The target was an FHA domain-containing protein from Hyphomicrobiales.

Target sequence: MLPHVTLTLARGPDFPDGSVDRGYEIDAPLDADGQLDPALWLEQRVHCRVRRFWLGEPNRDGRLVHRQGGFGGGTWLIDYDDRTTDDDEPGYRLGSHRFIKGEYVSIRDDDTMRTFRVSHVRRS

Starting antibody Fv, numbered sequentially along each chain: VH: QVQLVQSGAEVKKPGSSVKVSCKASGGTSSHAVIHWVRQAPGQGLEYLGYIDPGFDETNYNEKFKGRVTITADKSTSTAYMELSSLRSEDTAVYYCARLPYLLFSRRSKYWGQGTMVTVSS VL: DVVMTQSPLSLPVTLGQPASISCRSSQSLLFYDDKQLLYWFQQRPGQSPRRLIYKASNRDSGVPDRFSGSGSGTDFTLKISRVEAEDVGVYYCMQGLQLPLTFGQGTKLEIK

Folding the sequences together gives this model.
């Protein structure tokens, strides 16, 4: 099955000490280097689940989506289940990523690019 | 209401380039994903590529390898498609459109009026 | 590339009779949550394409209820229950799962 990744909020302007109660749980299609793999995503796309948890807010569930455009092997988005269809593409996007425990990844969340620490990677 | 208005018809010689504009209006058009599709006379629809100005993202159909460039000017809500090294088989109506790719949007249904490009040879 | 194959390519129909157009893809168009990334367009003579059906089975706003879409995976159908004169044109299926976006060859609907 897909690796299960836990991300927790790293230190930043809004949260100087970071937060273990703010982050993401991702069933992630990873290659051997811990990077998201577009081919594995295409094959396993129904299983690439995301949960955003944020202290004081309801959890948001969704899916990873890979778009083939752009540099660096394309663009990785989060498609939340509660996304409306009245607008264009979602504004949520993973930045530079390597899902190895202790590494950092970036996600645009609420129009803010935030850094998260990879706190746990579990094979199931 | 969303509207896509394209530049006028062009007659070109083989080996030259053409640049078609597509101005979006109505709603939040400056960041709209714009796709380009062509249709040779009496033929079906053929995909060229797209631009997403919000992520500075482009993708081109490999069939046109190096001949197609798609750009956008966010300040004017205008997308551009440039096709270089024109050949007679590039004679077609060129459409800009908002199309559904992966993520559905109710606005992914608007097409420009088309721009006839005739390559004389 | 995902190959889209339509049949028939020419569809002469008597007014008031049903019409059916098949579209097959070379790969499954299932995204997730039963979303089939298959779209139907109508192109009337001299006009730009118009989306009729989204995600295989959903009619767009303003599309008459005589149009319906069905199918899943690789096999999809557009049906017109009673053809009217205004339905003359070419019908295209399109897949929205992988780039390049690809269209079927088109089905030309004509009144006999």
């Amino acid at each position: 099955m897909l690796p299960h990744v836990t991300l927790t909020l790293a230190r930043g302007p809004d949260f100087p000490d970071g937060s273990v109660d703010r982050g993401y749980e991702i069933d992630a299609p990873l290659d051997a280097d811990g990077q998201l793999d577009p081919a594995l995503w295409l094959e396993q796309r129904v299983h690439c689940r995301v949960r955003r948890f944020w202290l004081g807010e309801p959890n948001r569930d969704g899916r990873l989506v890979h778009r083939q455009g752009g540099f660096g092997g394309g663009t990785w988005l989060i498609d939340y289940d509660d996304r409306t269809t009245d607008d264009d593409e979602p504004g949520y996007r993973l930045g530079s990523h390597r899902f190895i425990k202790g590494e950092y990844v970036s996600i645009r969340d609420d129009d803010t690019m935030r850094t998260f620490r990879v706190s746990h990677v579990r094979r199931s | 209401q969303v509207q896509l208005v394209q530049s006028g018809a062009e007659v070109k010689k083989p080996g030259s380039s053409v640049k078609v504009s597509c101005k979006a209006s109505g709603g939040t058009s400056s960041h709209a994903v714009i796709h380009w599709v062509r249709q040779a006379p009496g033929q079906g629809l053929e995909y060229l590529g797209y631009i997403d100005p919000g992520f500075d993202e482009t993708n081109y159909n490999e069939k046109f390898k190096g001949r197609v460039t798609i750009t956008a000017d966010k300040s004017t809500s205008t997308a551009y498609m440039e096709l270089s090294s024109l050949r007679s088989e590039d004679t077609a109506v060129y459409y800009c459109a908002r199309l559904p790719y992966l993520l559905f949007s109710r606005r992914s249904k608007y097409w420009g009026q088309g721009t006839m490009v005739t390559v004389s040879s | 590339d995902v190959v889209m194959t339509q049949s028939p390519l020419s569809l002469p129909v008597t007014l008031g009779q049903p019409a059916s157009i098949s579209c097959r893809s070379s790969q499954s168009l299932l995204f997730y949550d039963d979303k089939q990334l298959l779209y139907w367009f109508q192109q009337r003579p001299g006009q730009s394409p118009r989306r009729l059906i989204y995600k295989a089975s959903n009619r767009d706003s303003g599309v008459p209820d005589r149009f319906s879409g069905s199918g899943s995976g690789t096999d999809f159908t557009l049906k017109i229950s009673r053809v009217e004169a205004e339905d003359v044109g070419v019908y295209y299926c399109m897949q929205g799962l992988q780039l390049p976006l690809t269209f079927g060859q088109g089905t030309k609907l004509e009144i006999k």

All structures and binding outcomes described here were predicted by a model, not measured.

Mutant 1 combined heavy-chain p.Phe55Trp and light-chain p.Asp33Lys, which seemed to hurt predicted binding badly. Phe55 had rested against target Leu77 and Arg93, and Asp33 had formed a salt bridge with target Arg63. No reliable pose emerged, so either the larger ring or the reversed charge could have been responsible.

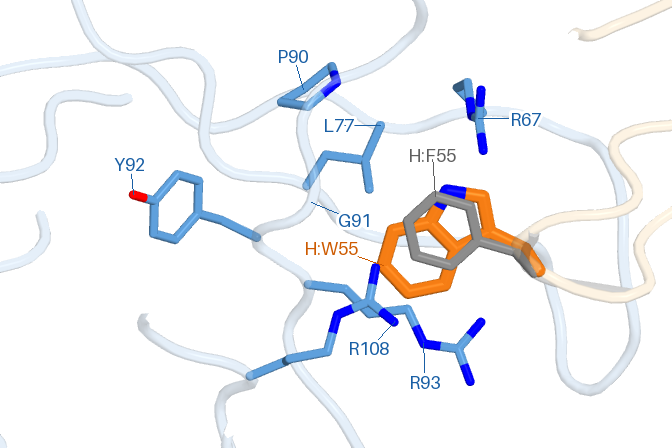
Heavy-chain p.Phe55Trp laid onto the earlier pose near target Leu77 and Arg93, with the old side chain gray, the new one orange and target residues blue. These views use one predicted model apiece and draw its polar contacts as dashes; only those that persist from model to model count as bonds in the text.

Given light-chain p.Phe31Tyr, the model expected greatly diminished binding for mutant 2. Phe31 had nestled against target Trp41, Arg45 and Val65, whereas tyrosine kept only Trp41. Contacts with target Val46 and Asp87 also disappeared. The site probably could not accommodate the added hydroxyl.

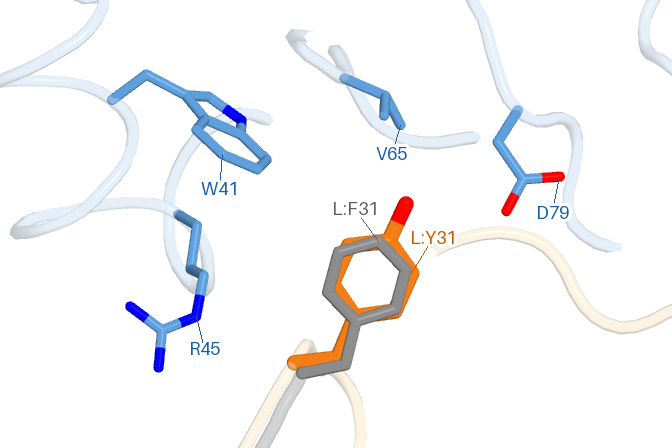
Light-chain p.Phe31Tyr with target Trp41, Arg45 and Val65.

In mutant 3, heavy-chain p.Phe104Tyr and light-chain p.Gly96Asp kept predicted affinity near that of the current lead. Position 104 traded target Arg83 and Thr85 for Gly91 and Tyr92, while Asp96 gained a backbone hydrogen bond with target Arg67. The similar outcome thus concealed a different pose, and neither substitution was kept.

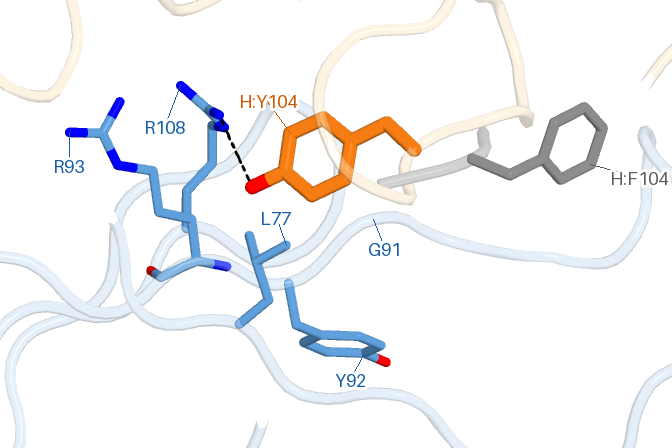
Heavy-chain p.Phe104Tyr near target Gly91 and Tyr92, with the old binder laid onto the new pose.

Mutant 4, heavy-chain p.Asp52Gly with p.Tyr101Phe, seemed to do little to predicted binding. Glycine gave up a salt bridge to target Arg67. Phenylalanine still lay against that arginine but lacked the hydroxyl to bond with target Gln68. The pose shifted, and new contacts with target Asp88 and Glu89 may have offset the losses. The pair was not retained.

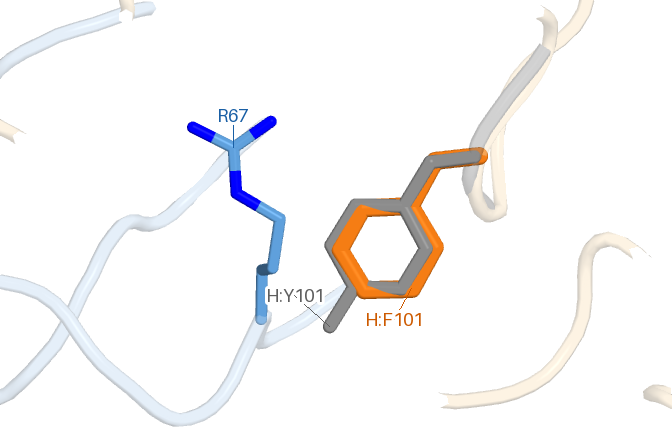
Heavy-chain p.Tyr101Phe beside target Arg67, with the old binder laid onto the new pose.

Given heavy-chain p.Phe55Leu and p.Leu103Gly, mutant 5 was expected to bind less well. Position 55 exchanged target Leu77 and Arg93 for Thr75. Leu103 had leaned on target Val65, Asp79 and Pro90, but glycine only grazed Asp79, and neighboring heavy-chain Phe104 switched partners. Lost hydrophobic bulk at either position was a plausible cause.

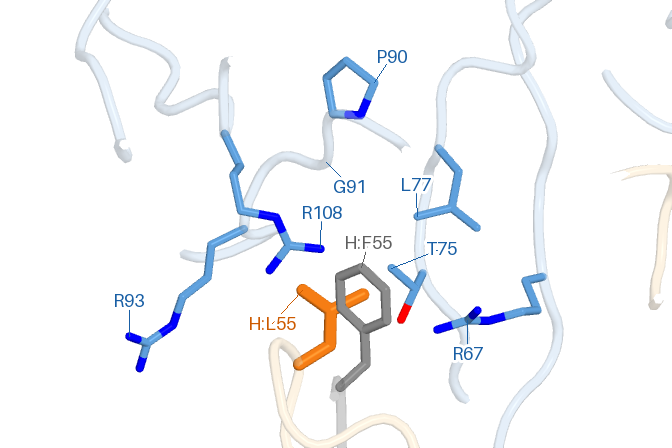
Heavy-chain p.Phe55Leu with target Thr75, Leu77 and Arg93.

Relative to the current lead, heavy-chain p.Val33Thr and p.Leu103Tyr sharply lowered predicted affinity in mutant 6. Val33 had only brushed target Glu89, making the well-engaged Leu103 position the likelier source of trouble. The mutant could not be placed confidently, however, and the effects were not separable.

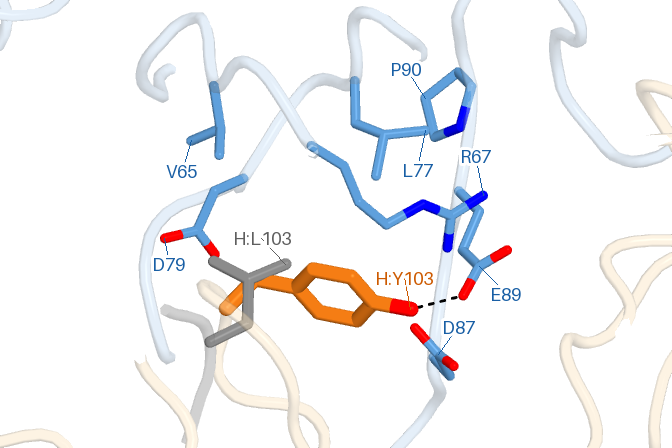
Heavy-chain p.Leu103Tyr with target Val65, Asp79 and Pro90.

Light-chain p.Gln36Asn, mutant 7, appeared to damage modelled binding severely. Neither amide touched the target steadily, so direct contacts did not explain this. The pose shifted, and light-chain Tyr32 lost target Val46 while light-chain Leu99 lost its hydrogen bond to target Gln68. Gln36 may have supported the shape of CDR-L1.

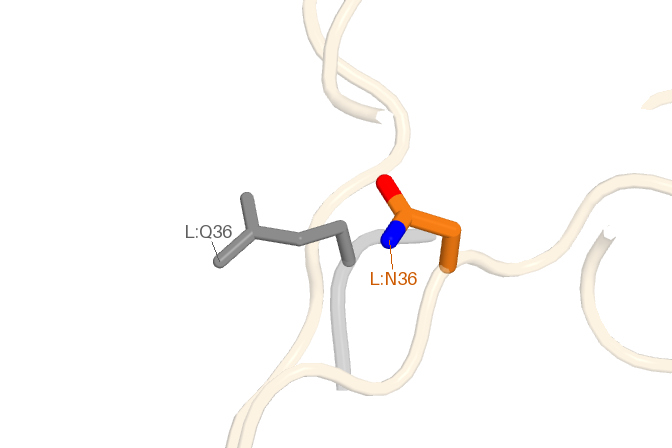
Light-chain p.Gln36Asn, with no target residue close enough to draw.

With light-chain p.Leu99Ala, the model expected weaker binding for mutant 8. This CDR-L3 leucine had held target Gln68 through packing and a backbone hydrogen bond. Alanine kept neither, and the pose changed, suggesting that even a backbone bond can depend on a side chain for positioning.

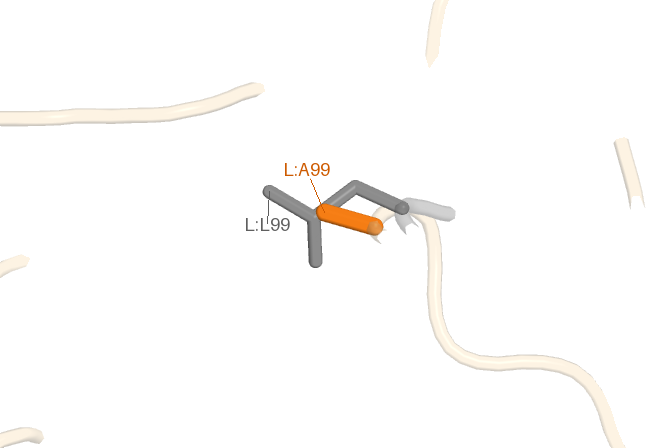
Light-chain p.Leu99Ala, with the old binder laid onto the new pose and no target residue near enough to show.

Mutant 9 carried heavy-chain p.Glu57Arg and p.Leu103Trp, which put predicted affinity far below the current lead's. Glu57 had paired with target Arg67, touched Gly69 and hydrogen-bonded to Thr75. No dependable pose remained. Arginine probably repelled target Arg67, and tryptophan may have overfilled the leucine's site, but neither was tested alone.

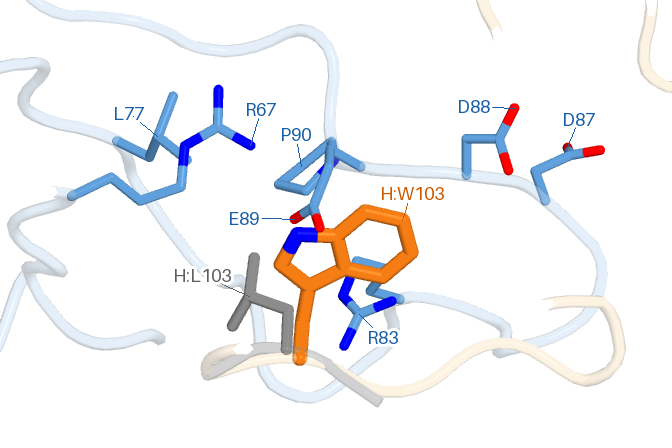
Heavy-chain p.Leu103Trp laid onto the earlier pose near target Leu77, Glu89 and Pro90.

Heavy-chain p.Leu103Phe alone, mutant 10, seemed to hurt computed binding greatly. The ring met target Leu77 and Glu89 in a different pose, abandoning Val65, Asp79 and Pro90. Hydrophobicity was apparently not enough: together with the glycine, tyrosine and tryptophan mutants, this suggested a need for leucine's size and branched shape.

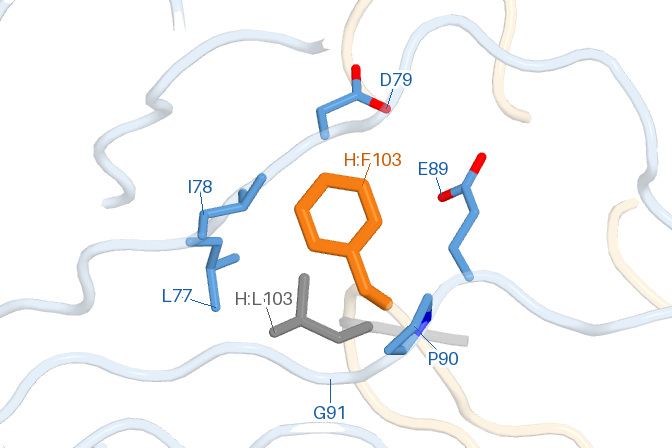
Heavy-chain p.Leu103Phe near target Leu77 and Glu89, with the old binder laid onto the new pose.

Given heavy-chain p.Ser105Asn, the model expected diminished binding for mutant 11. This CDR-H3 serine had skimmed target Thr85, Asp87 and Asp88, while asparagine only brushed Glu89 in a changed pose. Room beside that target loop may have been limited.

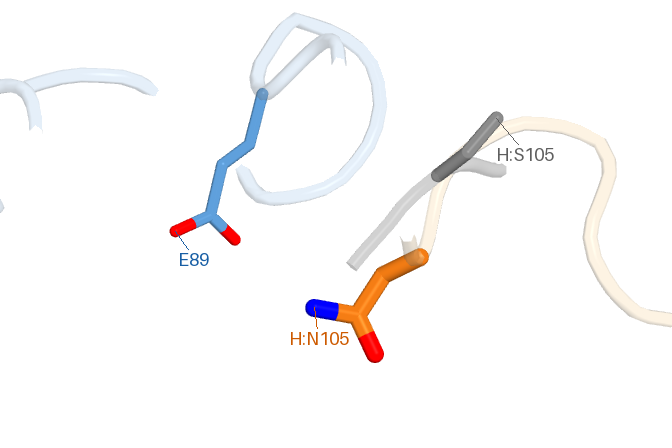
Heavy-chain p.Ser105Asn near target Glu89, with the old binder laid onto the new pose.

Against the current lead, heavy-chain p.Leu102Gln steeply lowered predicted affinity in mutant 12. Leucine had lain against target Val65 and Arg67, and glutamine yielded no trustworthy pose. A polar amide was presumably a poor partner for valine and the arginine's hydrocarbon stem.

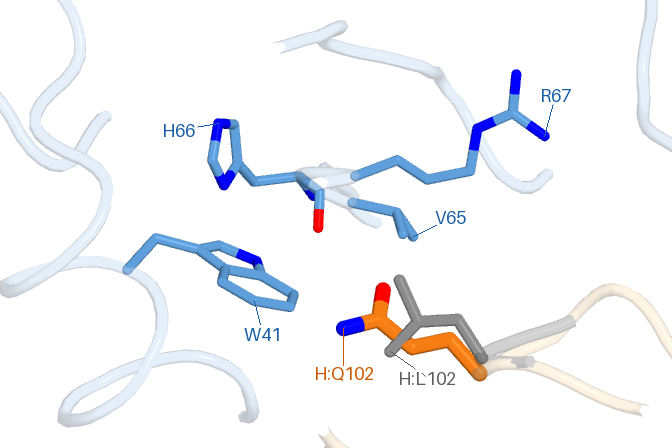
Heavy-chain p.Leu102Gln laid onto the earlier pose near target Val65 and Arg67.

Heavy-chain p.Val33Ala seemed to help predicted binding, and mutant 13 became the current lead. The CDR-H1 valine had scarcely reached target Glu89, and alanine made no steady contact. Heavy-chain Phe55 gained target Arg67, while heavy-chain Leu103 and Arg107 lost target Val65 and Asp87, respectively. These exchanges did not clearly explain the gain, though a smaller residue may have let nearby loops settle.

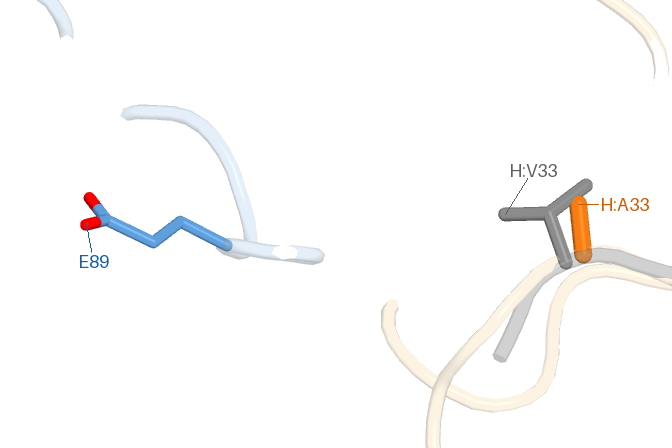
Heavy-chain p.Val33Ala with target Glu89.

With heavy-chain p.Ser105Arg added to that lead, mutant 14 was expected to bind far more weakly. Ser105 had by then formed a hydrogen bond to target Asp88, and arginine left the pose unresolved. As with asparagine, size was the likely problem, even though a positive charge might have suited this acidic loop.

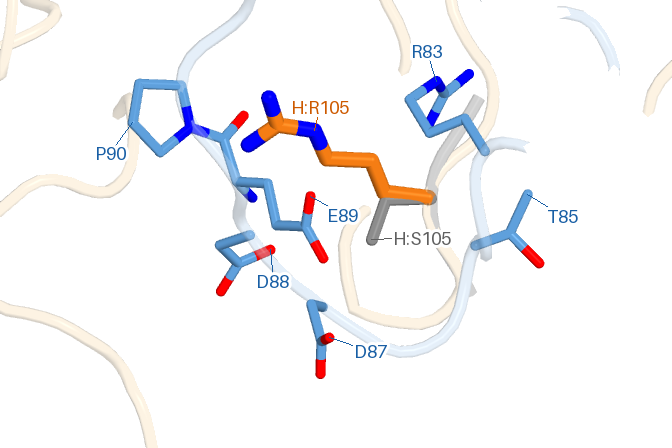
Heavy-chain p.Ser105Arg laid onto the earlier pose near target Asp87, Asp88 and Glu89.

In mutant 15, heavy-chain p.Asn59His and p.Arg107Lys raised predicted affinity above the current lead's, and both were carried forward. Histidine, like asparagine, only grazed target Gln68 and Gly69. Arg107 had rested on target Asp88, whereas lysine lightly touched Asp86. Heavy-chain Phe55 gained a backbone hydrogen bond with target Arg93, suggesting an indirect benefit that could not be assigned to either substitution.

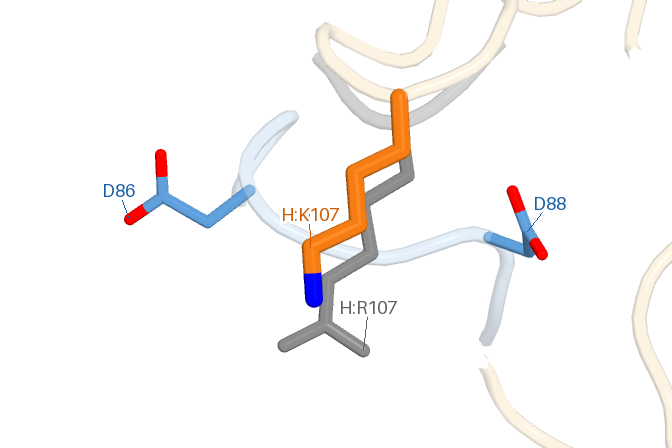
Heavy-chain p.Arg107Lys with target Asp86 and Asp88.

Mutant 16, heavy-chain p.Ala32Tyr with p.Arg98Tyr, seemed to hurt modelled binding. Ala32 had just reached target Asp88, with which Arg98 had formed a salt bridge. Neither tyrosine engaged the target steadily, and backbone bonds to target Arg93 and Thr85 vanished. The lost charge pair may have mattered, as may the bulk at position 32.

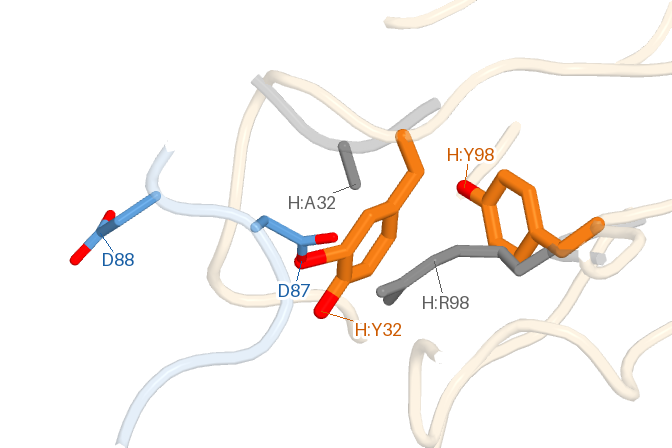
Heavy-chain p.Ala32Tyr and p.Arg98Tyr with target Asp87 and Asp88.

Given heavy-chain p.Lys107His and light-chain p.Tyr32Arg, the model expected much poorer binding for mutant 17. Lys107 had made little contact, but Tyr32 had sat against target Val46 and Arg63 and hydrogen-bonded to Asp79. With no credible pose, repulsion from target Arg63 remained only one possible explanation.

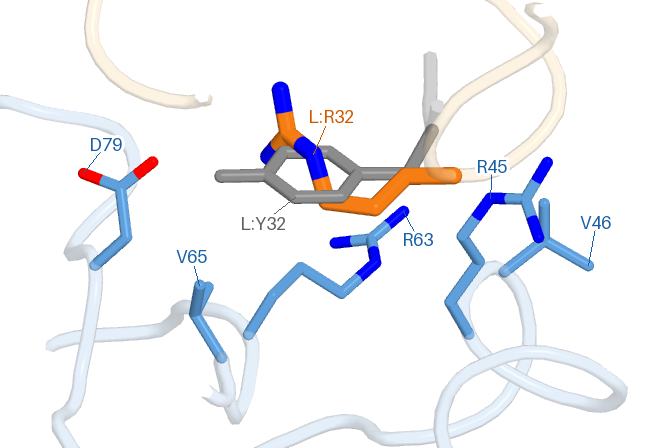
Light-chain p.Tyr32Arg laid onto the earlier pose near target Val46, Arg63 and Asp79.

The best design overall was mutant 15, carrying heavy-chain p.Val33Ala, p.Asn59His and p.Arg107Lys. It was predicted to bind better than the starting antibody, through an interface modelled with moderate confidence.

Final sequence: VH: QVQLVQSGAEVKKPGSSVKVSCKASGGTSSHAAIHWVRQAPGQGLEYLGYIDPGFDETHYNEKFKGRVTITADKSTSTAYMELSSLRSEDTAVYYCARLPYLLFSRKSKYWGQGTMVTVSS VL: DVVMTQSPLSLPVTLGQPASISCRSSQSLLFYDDKQLLYWFQQRPGQSPRRLIYKASNRDSGVPDRFSGSGSGTDFTLKISRVEAEDVGVYYCMQGLQLPLTFGQGTKLEIK

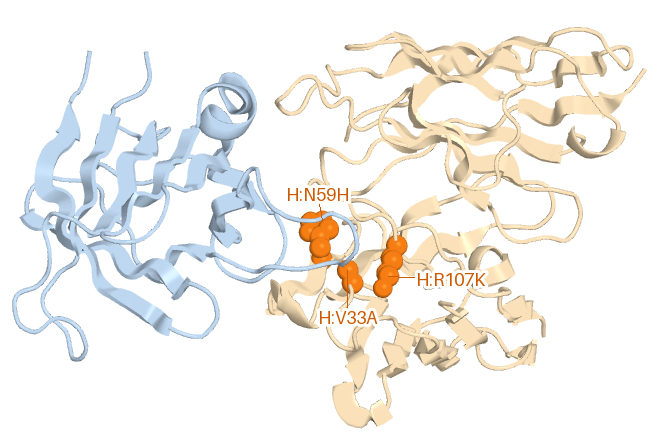
The final complex, with the target pale blue, the binder pale orange and side chains that differ from the start as orange spheres.

The predictions favored preserving the main contacts and making modest substitutions at their edges. On the heavy chain, this meant leucines at 102 and 103 against target Val65, Arg67, Leu77 and Asp79, plus Phe55 beside target Leu77. Charges were largely complementary: heavy-chain Asp52 and Glu57 faced target Arg67, although Asp52 was dispensable in one double mutant, and heavy-chain Arg98 and Arg106 paired with target Asp88 and Asp86. On the light chain, the model preferred nonpolar Phe31 and Leu99 and the noncontacting Gln36. Support for light-chain Tyr32 and Asp33 beside target Arg63 came only from paired substitutions, as did that for heavy-chain Phe55, Glu57 and Arg98.

At the edges, the predictions favored small heavy-chain residues, Ala33 and Ser105, and the combination of His59 with Lys107. They argued against aromatic rings at heavy-chain 103, a polar amide at 102, larger residues at 105, a hydroxyl on light-chain Phe31 and, more tentatively, positive charges facing target Arg63 or Arg67.